# Fitting a helical minibinder to an ArnR1-like winged helix domain

This site asks a binder to cover aromatic and aliphatic side chains while accommodating the charged residues scattered among them. Burying nonpolar surface is usually favorable, but stripping water from a charge is costly unless a partner takes its place. The target is an ArnR1-like winged helix-turn-helix domain-containing protein from candidate division MSBL1.

Target sequence: MKLNEDRWDILSDILEPIYENESCNFSKLEKEMNLPTQKLKKYIAFLSGERYLDTENENGKKQVTITGRGRVLFRIVNLREKPEKESEVLAEK

Starting binder: NITYKELKFVINSIKNNYEAFKYHPAKEGEEKSIKAVKKYAPKMSKEILDALFFIIRFAFVIH

Structure prediction before any mutation:
């Protein structure tokens, strides 16, 4: 039986939309992710507790913002998909 | 450049340790991954080291 959760893909999938937009509404992340809401909340809490993300309530909506530390984390996680990804994208077009 | 290559090597080592220890105590996989970071990335900034150690905890401890 295979282990299904690629830990690196989970981190990348959470961080990428926030990294791309600097911040992201939690409800939007919830709708776009293939994670149960409770797991998403737990992972956001771990990332925030380590200061990779900041969470803030803005007019009753929970906003998730990436920190400078979080940008470094995202870049490191993506080294497993890094410059070869750019070459593969070019080759596939 | 050297930092970039060392980071890539360390990430791959962590993944290999995860695959090797998914049927064994995660504690051993975590410890081997920490040693790999210290052995292959000794001159990384604290910011980079913090991120590497978080990735290890995320892989072996946080579920």
């Amino acid at each position: 039986m295979k282990l299904n959760e690629d830990r690196w893909d989970i981190l990348s999938d959470i961080l990428e939309p926030i990294y791309e937009n600097e911040s992201c509404n939690f409800s939007k992340l919830e709708k776009e992710m293939n994670l149960p809401t409770q797991k998403l909340k737990k992972y956001i809490a771990f990332l925030s507790g380590e200061r990779y993300l900041d969470t803030e309530n803005e007019n009753g909506k929970k906003q998730v913002t990436i920190t400078g530390r979080g940008r470094v984390l995202f870049r490191i996680v993506n080294l497993r998909e890094k410059p070869e990804k750019e070459s593969e994208v070019l080759a596939e077009k | 450049n050297i930092t970039y290559k060392e980071l890539k090597f360390v990430i791959n080592s962590i993944k290999n340790n995860y695959e090797a220890f998914k049927y064994h105590p995660a504690k051993e996989g975590e410890e081997k991954s920490i040693k790999a970071v210290k052995k292959y990335a000794p001159k990384m900034s604290k910011e980079i080291l913090d991120a590497l150690f978080f990735i290890i905890r995320f892989a072996f401890v946080i579920h």

The 63-residue binder meets the target through helix 1, helix 3 and its C-terminal loop. All structures and effects on binding are a prediction model's presumably sensible guesses, and none has been measured. Each mutant is made from and compared with the reference, the best design so far. Mutations always refer to the binder.

## 1. F54L

F54L leaves predicted affinity about where it was. From helix 3, the phenylalanine lies against target L47, E50, Y52 and L73. Leucine keeps these neighbors and adds target F46, so an aromatic ring seems dispensable here. The starting design remains the reference.

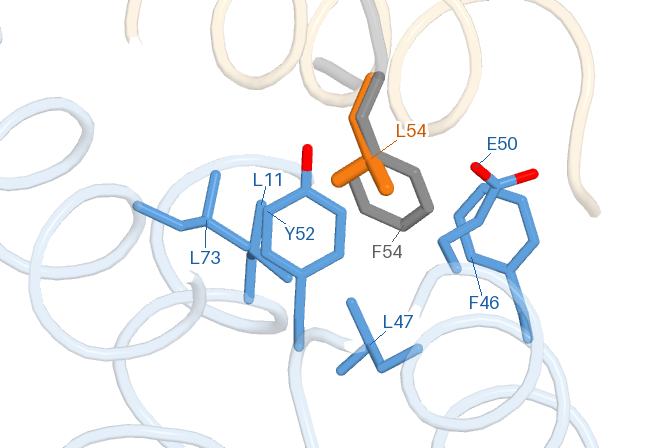
F54L, with the old side chain gray, the new one orange, and target residues including F46, L47, Y52 and L73 blue. Only one of the repeated predictions is pictured each time, with dashes for its possible hydrogen bonds; the description keeps to bonds found in a majority of the models.

## 2. F58D

With F58D, predicted affinity falls sharply. Binder F58, late in helix 3, contacts target R7, I10, L11 and Y43 and makes a backbone hydrogen bond to R7. The mutant cannot be placed reliably, so its contacts are unknown. A short carboxylate is probably a poor substitute for a ring in these largely nonpolar surroundings, and F58 stays.

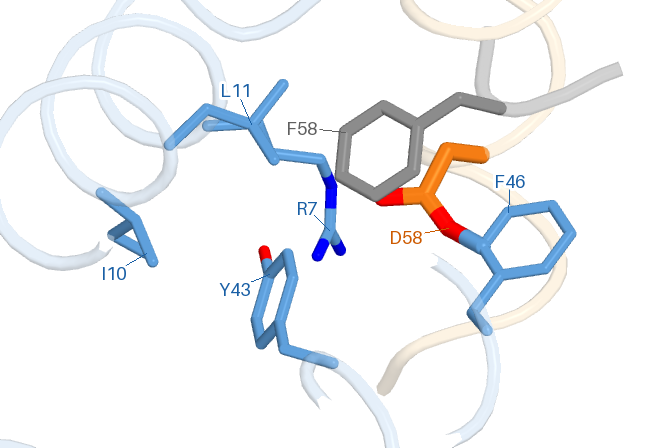
F58D beside target R7, I10, L11, Y43 and F46.

## 3. A51F, I62M, H63F

Together, A51F, I62M and H63F come out behind in the prediction. In helix 3, A51 touches target L73, whereas phenylalanine also reaches Y52, R69, V72 and I76. Neighboring binder residues E47, I48 and D50 lose contacts, which suggests crowding.

In the loop, M62 only grazes target R7, giving up isoleucine's backbone hydrogen bond there and its contacts with target Y43 and F46. Binder F63 trades backbone hydrogen bonds to target K39 and Y43 for packing against K42, Y43 and F46. The blame cannot be apportioned, and all three are dropped.

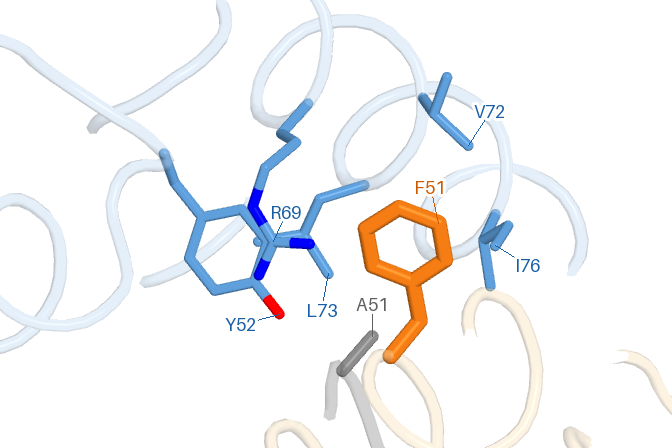
A51F among target Y52, R69, V72, L73 and I76.

## 4. I48V

The predicted effect of I48V is neutral. Both side chains reach target I76 from helix 3, so isoleucine's extra carbon appears to add little. The reference is unchanged.

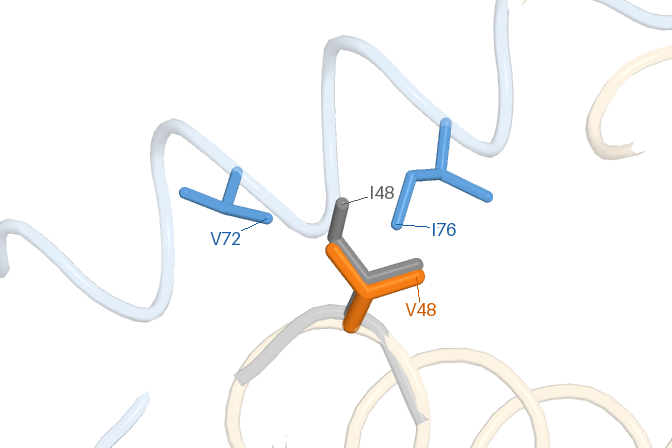
I48V next to target V72 and I76.

## 5. H63Y

H63Y is predicted to boost binding. The terminal histidine makes backbone hydrogen bonds to target K39 and Y43; tyrosine instead makes one to K42 and rests against R7. Helix 1 also gains contacts, with binder Y4 meeting target E86, I11 meeting target W8, and Y18 bonding to the target R7 backbone. The benefit may therefore be spread across the interface. This mutant becomes the reference.

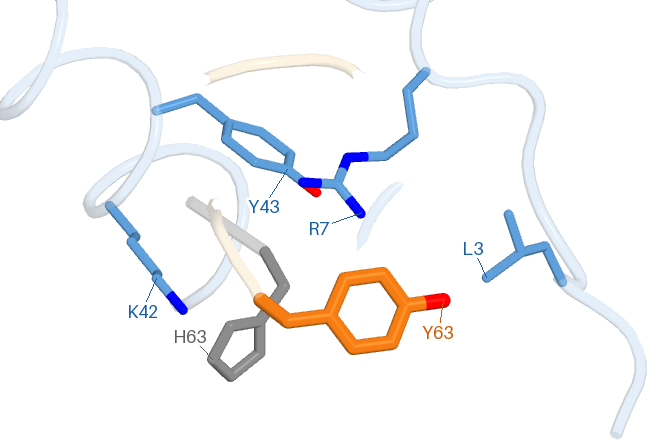
H63Y with target L3, R7, K42 and Y43.

## 6. K15L, K22L, A59W

Combining K15L, K22L and A59W lowers predicted affinity. On helix 1, L15 keeps the contact with target W8 and removes a positive charge near target R80, while L22 loses lysine's contact with target L3. On helix 3, W59 reaches target N4 and W8, where alanine only brushed R7.

The binder shifts, however, and the helix 1 contacts gained with H63Y disappear. The bulky tryptophan could be responsible, but it is not tested alone. None of these mutations is kept.

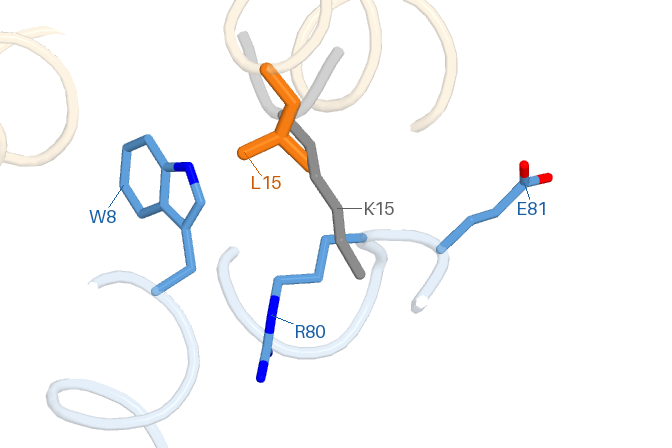
K15L near target W8, R80 and E81.

## 7. I11V, F58I

I11V with F58I comes out level in the prediction. In helix 1, V11 keeps target W8 and L79 but exchanges I76 for R80. Binder I58 retains the packing and backbone hydrogen bond with target R7, while swapping L11 and Y43 for F46. Position 58 seems to tolerate another hydrophobic residue, although the two mutations could offset each other. The reference stands.

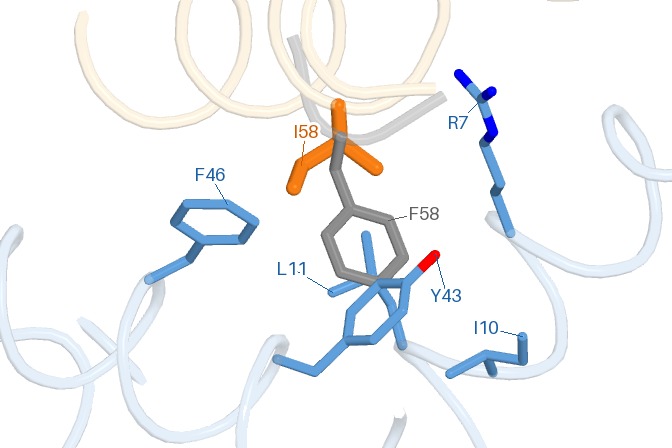
F58I beside target R7, I10, L11, Y43 and F46.

## 8. K8L, I11A, A59L

Predicted affinity rises with K8L, I11A and A59L. On helix 1, K8 touches target L79, and leucine extends that contact to R80 and E81. Binder A11 only skims target W8 and L79, where isoleucine lay against both and I76. Binder L59 settles against target R7 and W8, well beyond alanine's reach, and binder Y4 gains a hydrogen bond to the target R80 backbone.

Less bulk at 11 and more nonpolar surface at 8 and 59 may seat the helices better, though no single mutation can be credited. All three enter the reference.

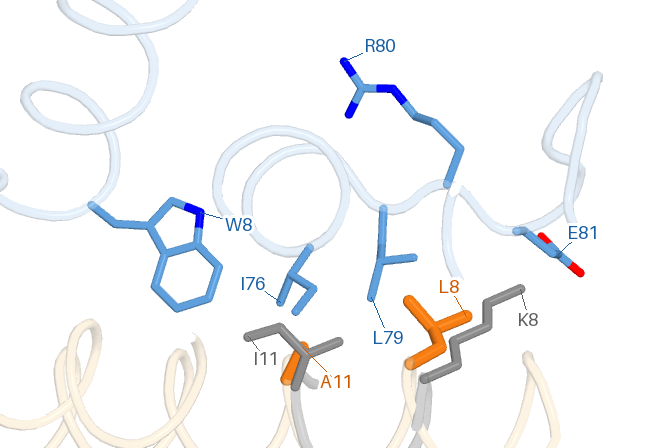
K8L and I11A facing target W8, I76, L79, R80 and E81.

## 9. A11S

A11S makes no appreciable difference to predicted binding. Like alanine, serine only grazes target W8 and L79, and it lightly touches I76 as well. A small hydroxyl is apparently tolerated in this loose fit. The reference keeps alanine.

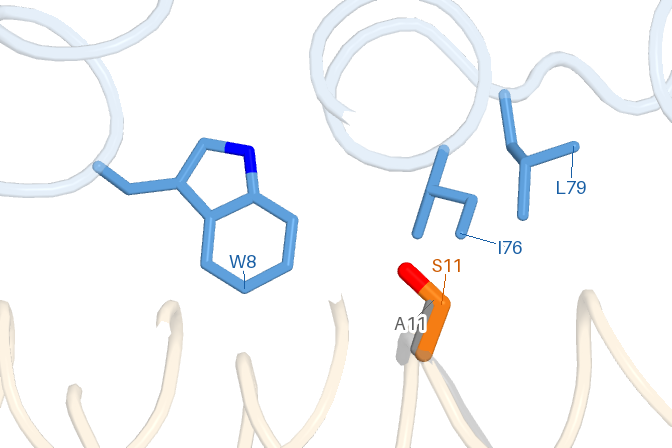
A11S near target W8, I76 and L79.

## 10. A51W

The predicted effect of A51W is strongly negative. Beyond alanine's contact with target L73, tryptophan reaches Y52, V72 and I76 and hydrogen-bonds to the R69 backbone. Yet binder I14 loses target W8, I48 loses target I76, and D50 loses its backbone hydrogen bond to target Y52.

The last two losses also occur in the mutant containing A51F, suggesting that a large ring here wedges helix 3 away from the target. Alanine stays.

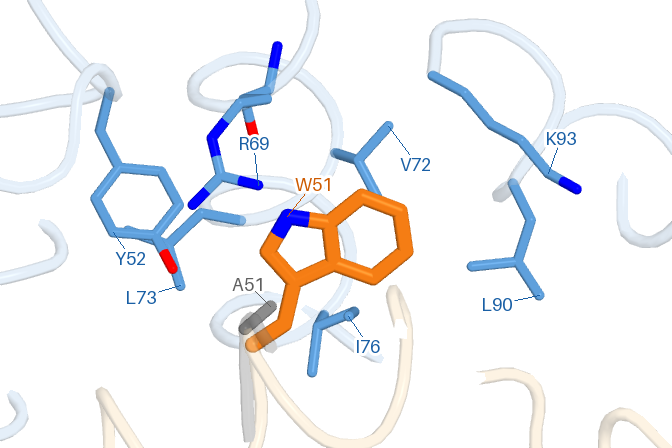
A51W among target residues including Y52, R69, V72, L73 and I76.

## 11. F21S

F21S comes out ahead in the prediction. Neither side chain at this helix 1 position makes a persistent contact with the target, so the contacts do not explain the gain. Serine is carried forward.

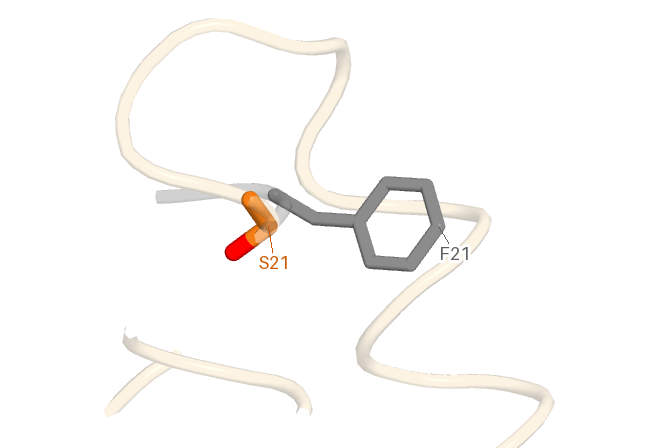
F21S, with no target residue close enough to draw.

## 12. Y18E

Y18E is predicted to diminish binding. The helix 1 tyrosine lies against target R7 and hydrogen-bonds to its backbone. Glutamate does neither and puts a negative charge near target D6. Binder F58 and I62 also lose their backbone hydrogen bonds to target R7, although Y63 picks up target I10 and Y43. Repulsion and a looser hold on R7 plausibly account for the result, and Y18 is retained.

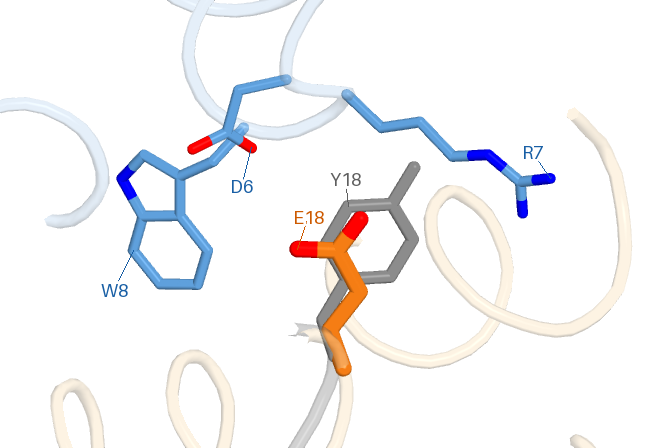
Y18E beside target D6, R7 and W8.

## 13. K15N, F58D, Y63E

K15N, F58D and Y63E together send predicted affinity steeply down. In the reference, K15 contacts target W8, F58 engages target R7, L11 and Y43, and Y63 makes a backbone hydrogen bond to target K42. No trustworthy binding arrangement emerges for the mutant, which is discarded. F58D alone behaves the same way in mutant 2 and could suffice here; the other two mutations cannot be judged.

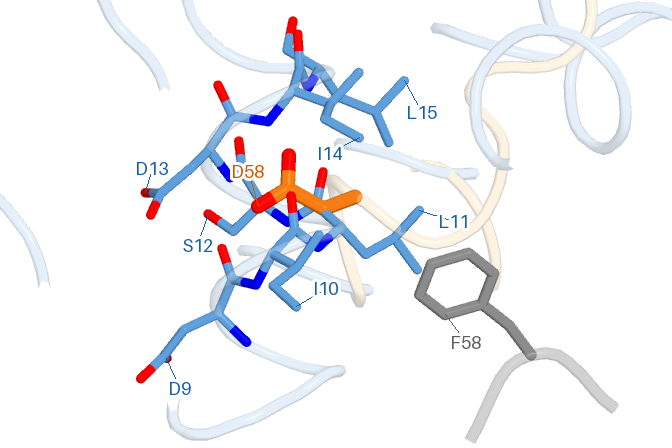
F58D, with the mutant laid onto the earlier design's pose and target residues D9 through L15 drawn.

## 14. E47D

Predicted affinity holds steady with E47D. Both acids touch target V72 from helix 3. Aspartate also lies near the like charge of target E92, with no evident net cost. The reference keeps glutamate.

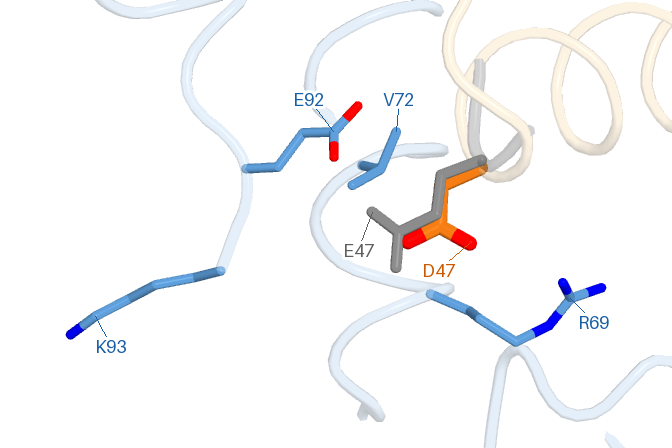
E47D with target R69, V72, E92 and K93.

## 15. G29M, Y63H

G29M paired with Y63H has a positive predicted effect. Position 29, in helix 2, has no lasting target contact as either residue, and the restored H63 keeps the backbone hydrogen bond to target K42. Binder L8 loses target R80, so the contacts offer no explanation. Methionine favors a helix more than glycine does and might steady the fold, but the mutations are not separated. Both pass into the reference.

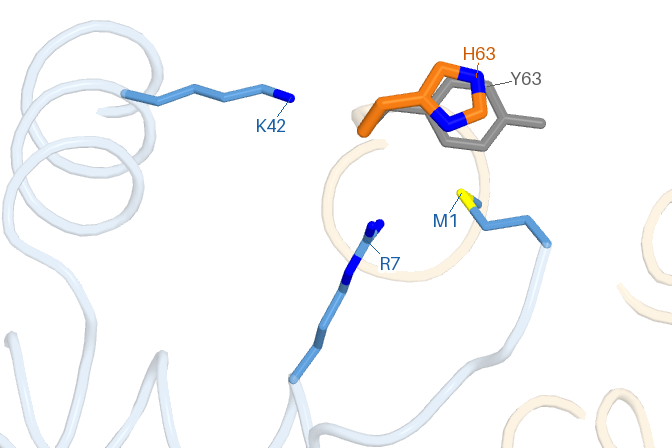
Y63H near target M1, R7 and K42.

## 16. R57K

R57K falls behind in the prediction. Both residues form a salt bridge from helix 3 to target E50, so the charge pairing survives. Arginine's broad guanidinium group may offer the carboxylate better reach or hydrogen-bond geometry. R57 stays.

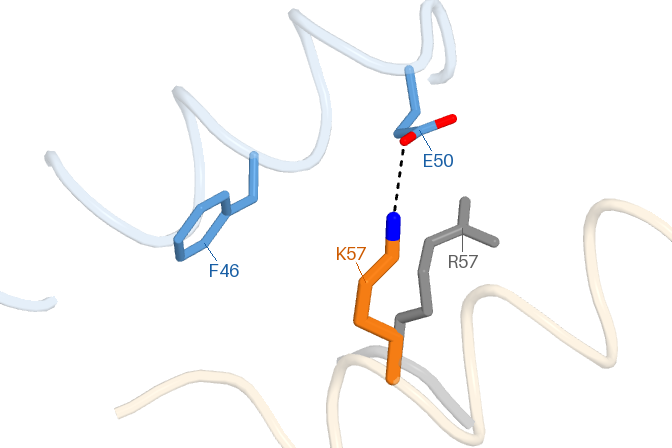
R57K beside target F46 and E50.

## 17. L8M

L8M is essentially neutral for predicted binding. Methionine touches target L79 and E81 as leucine does, and binder Y4 gains target V89. Either nonpolar side chain seems to serve, and leucine remains.

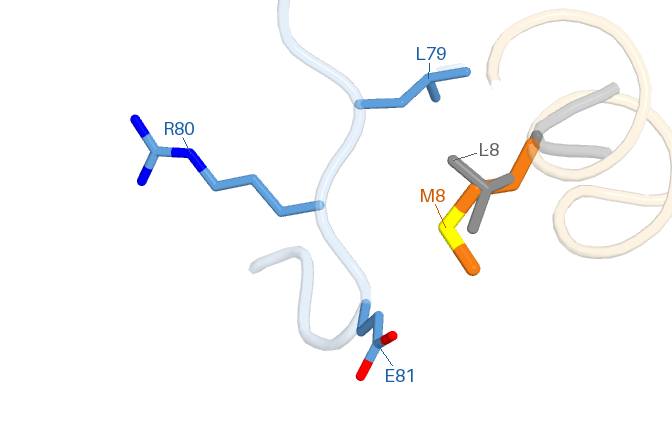
L8M against target L79, R80 and E81.

## 18. K15R

K15R roughly ties with the reference in the prediction. Arginine preserves lysine's contact with target W8 and adds a salt bridge to D9, while binder Y4 and L8 gain target V89 and R80, respectively. The new ion pair may only repay the cost of displacing water. Lysine is kept.

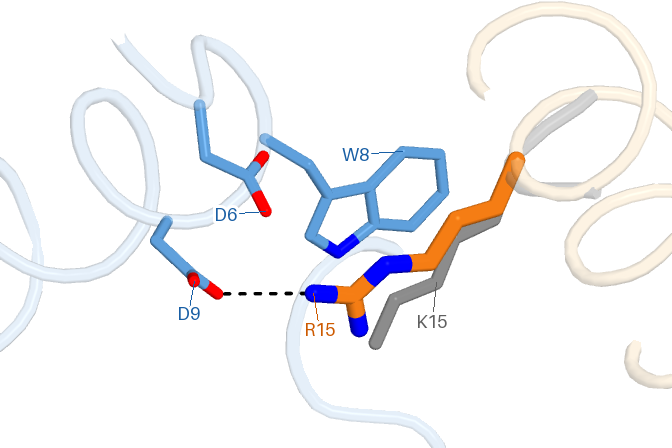
K15R near target D6, W8 and D9.

## 19. A11L, I48V

A11L with I48V is predicted to diminish binding greatly. Binder L11 presses against target W8, I76 and L79, where alanine made only glancing contact, and V48 still meets target I76. Elsewhere, binder L8 trades target L79 for R80, F58 loses target F46, T3 gains target L90, and K15 pairs with target D6.

Since I48V alone is neutral in an earlier background, leucine is the likelier cause. Earlier designs accommodate isoleucine and valine at 11, so the trouble may be leucine's shape, or its bulk alongside L8 and L59. Neither mutation is kept.

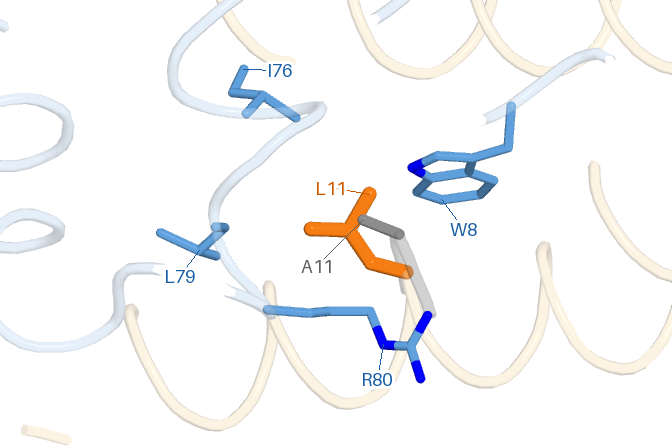
A11L among target W8, I76, L79 and R80.

## The best design and what this target wants

Mutant 15 is the best of the series and comes out far ahead of the start in the prediction. It carries K8L, I11A, F21S, G29M and A59L, with histidine back at 63.

Final sequence: NITYKELLFVANSIKNNYEASKYHPAKEMEEKSIKAVKKYAPKMSKEILDALFFIIRFLFVIH

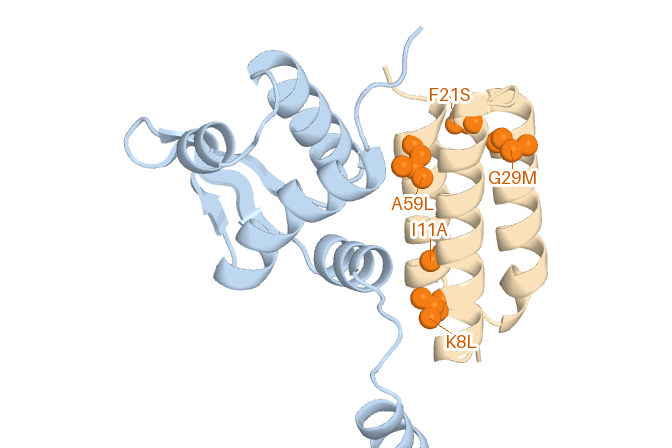
The final complex, with the target pale blue, the binder pale orange, and side chains that differ from the start as orange spheres.

The predictions favor a hydrophobic face on helix 3 and the following loop. Binder F54, I55, F58, L59 and I62 cover target W8, L11, Y43, F46, L47 and L73, with backbone hydrogen bonds holding target R7. Leucine serves at 54, and isoleucine may serve at 58. Beside this face, binder D50 pairs with target R69 and R57 with target E50, where arginine is preferred to lysine.

On helix 1, the favored pattern is leucine or methionine at 8 against target L79, alanine or serine at 11 in that setting, lysine or arginine at 15 against target W8, and tyrosine at 18 against target R7.

The predictions argue against aspartate at 58, glutamate at 18, large rings at 51 and probably leucine at 11. At 51 and 11, the favored design leaves room, because contacts won by a larger side chain can come at the expense of its neighbors.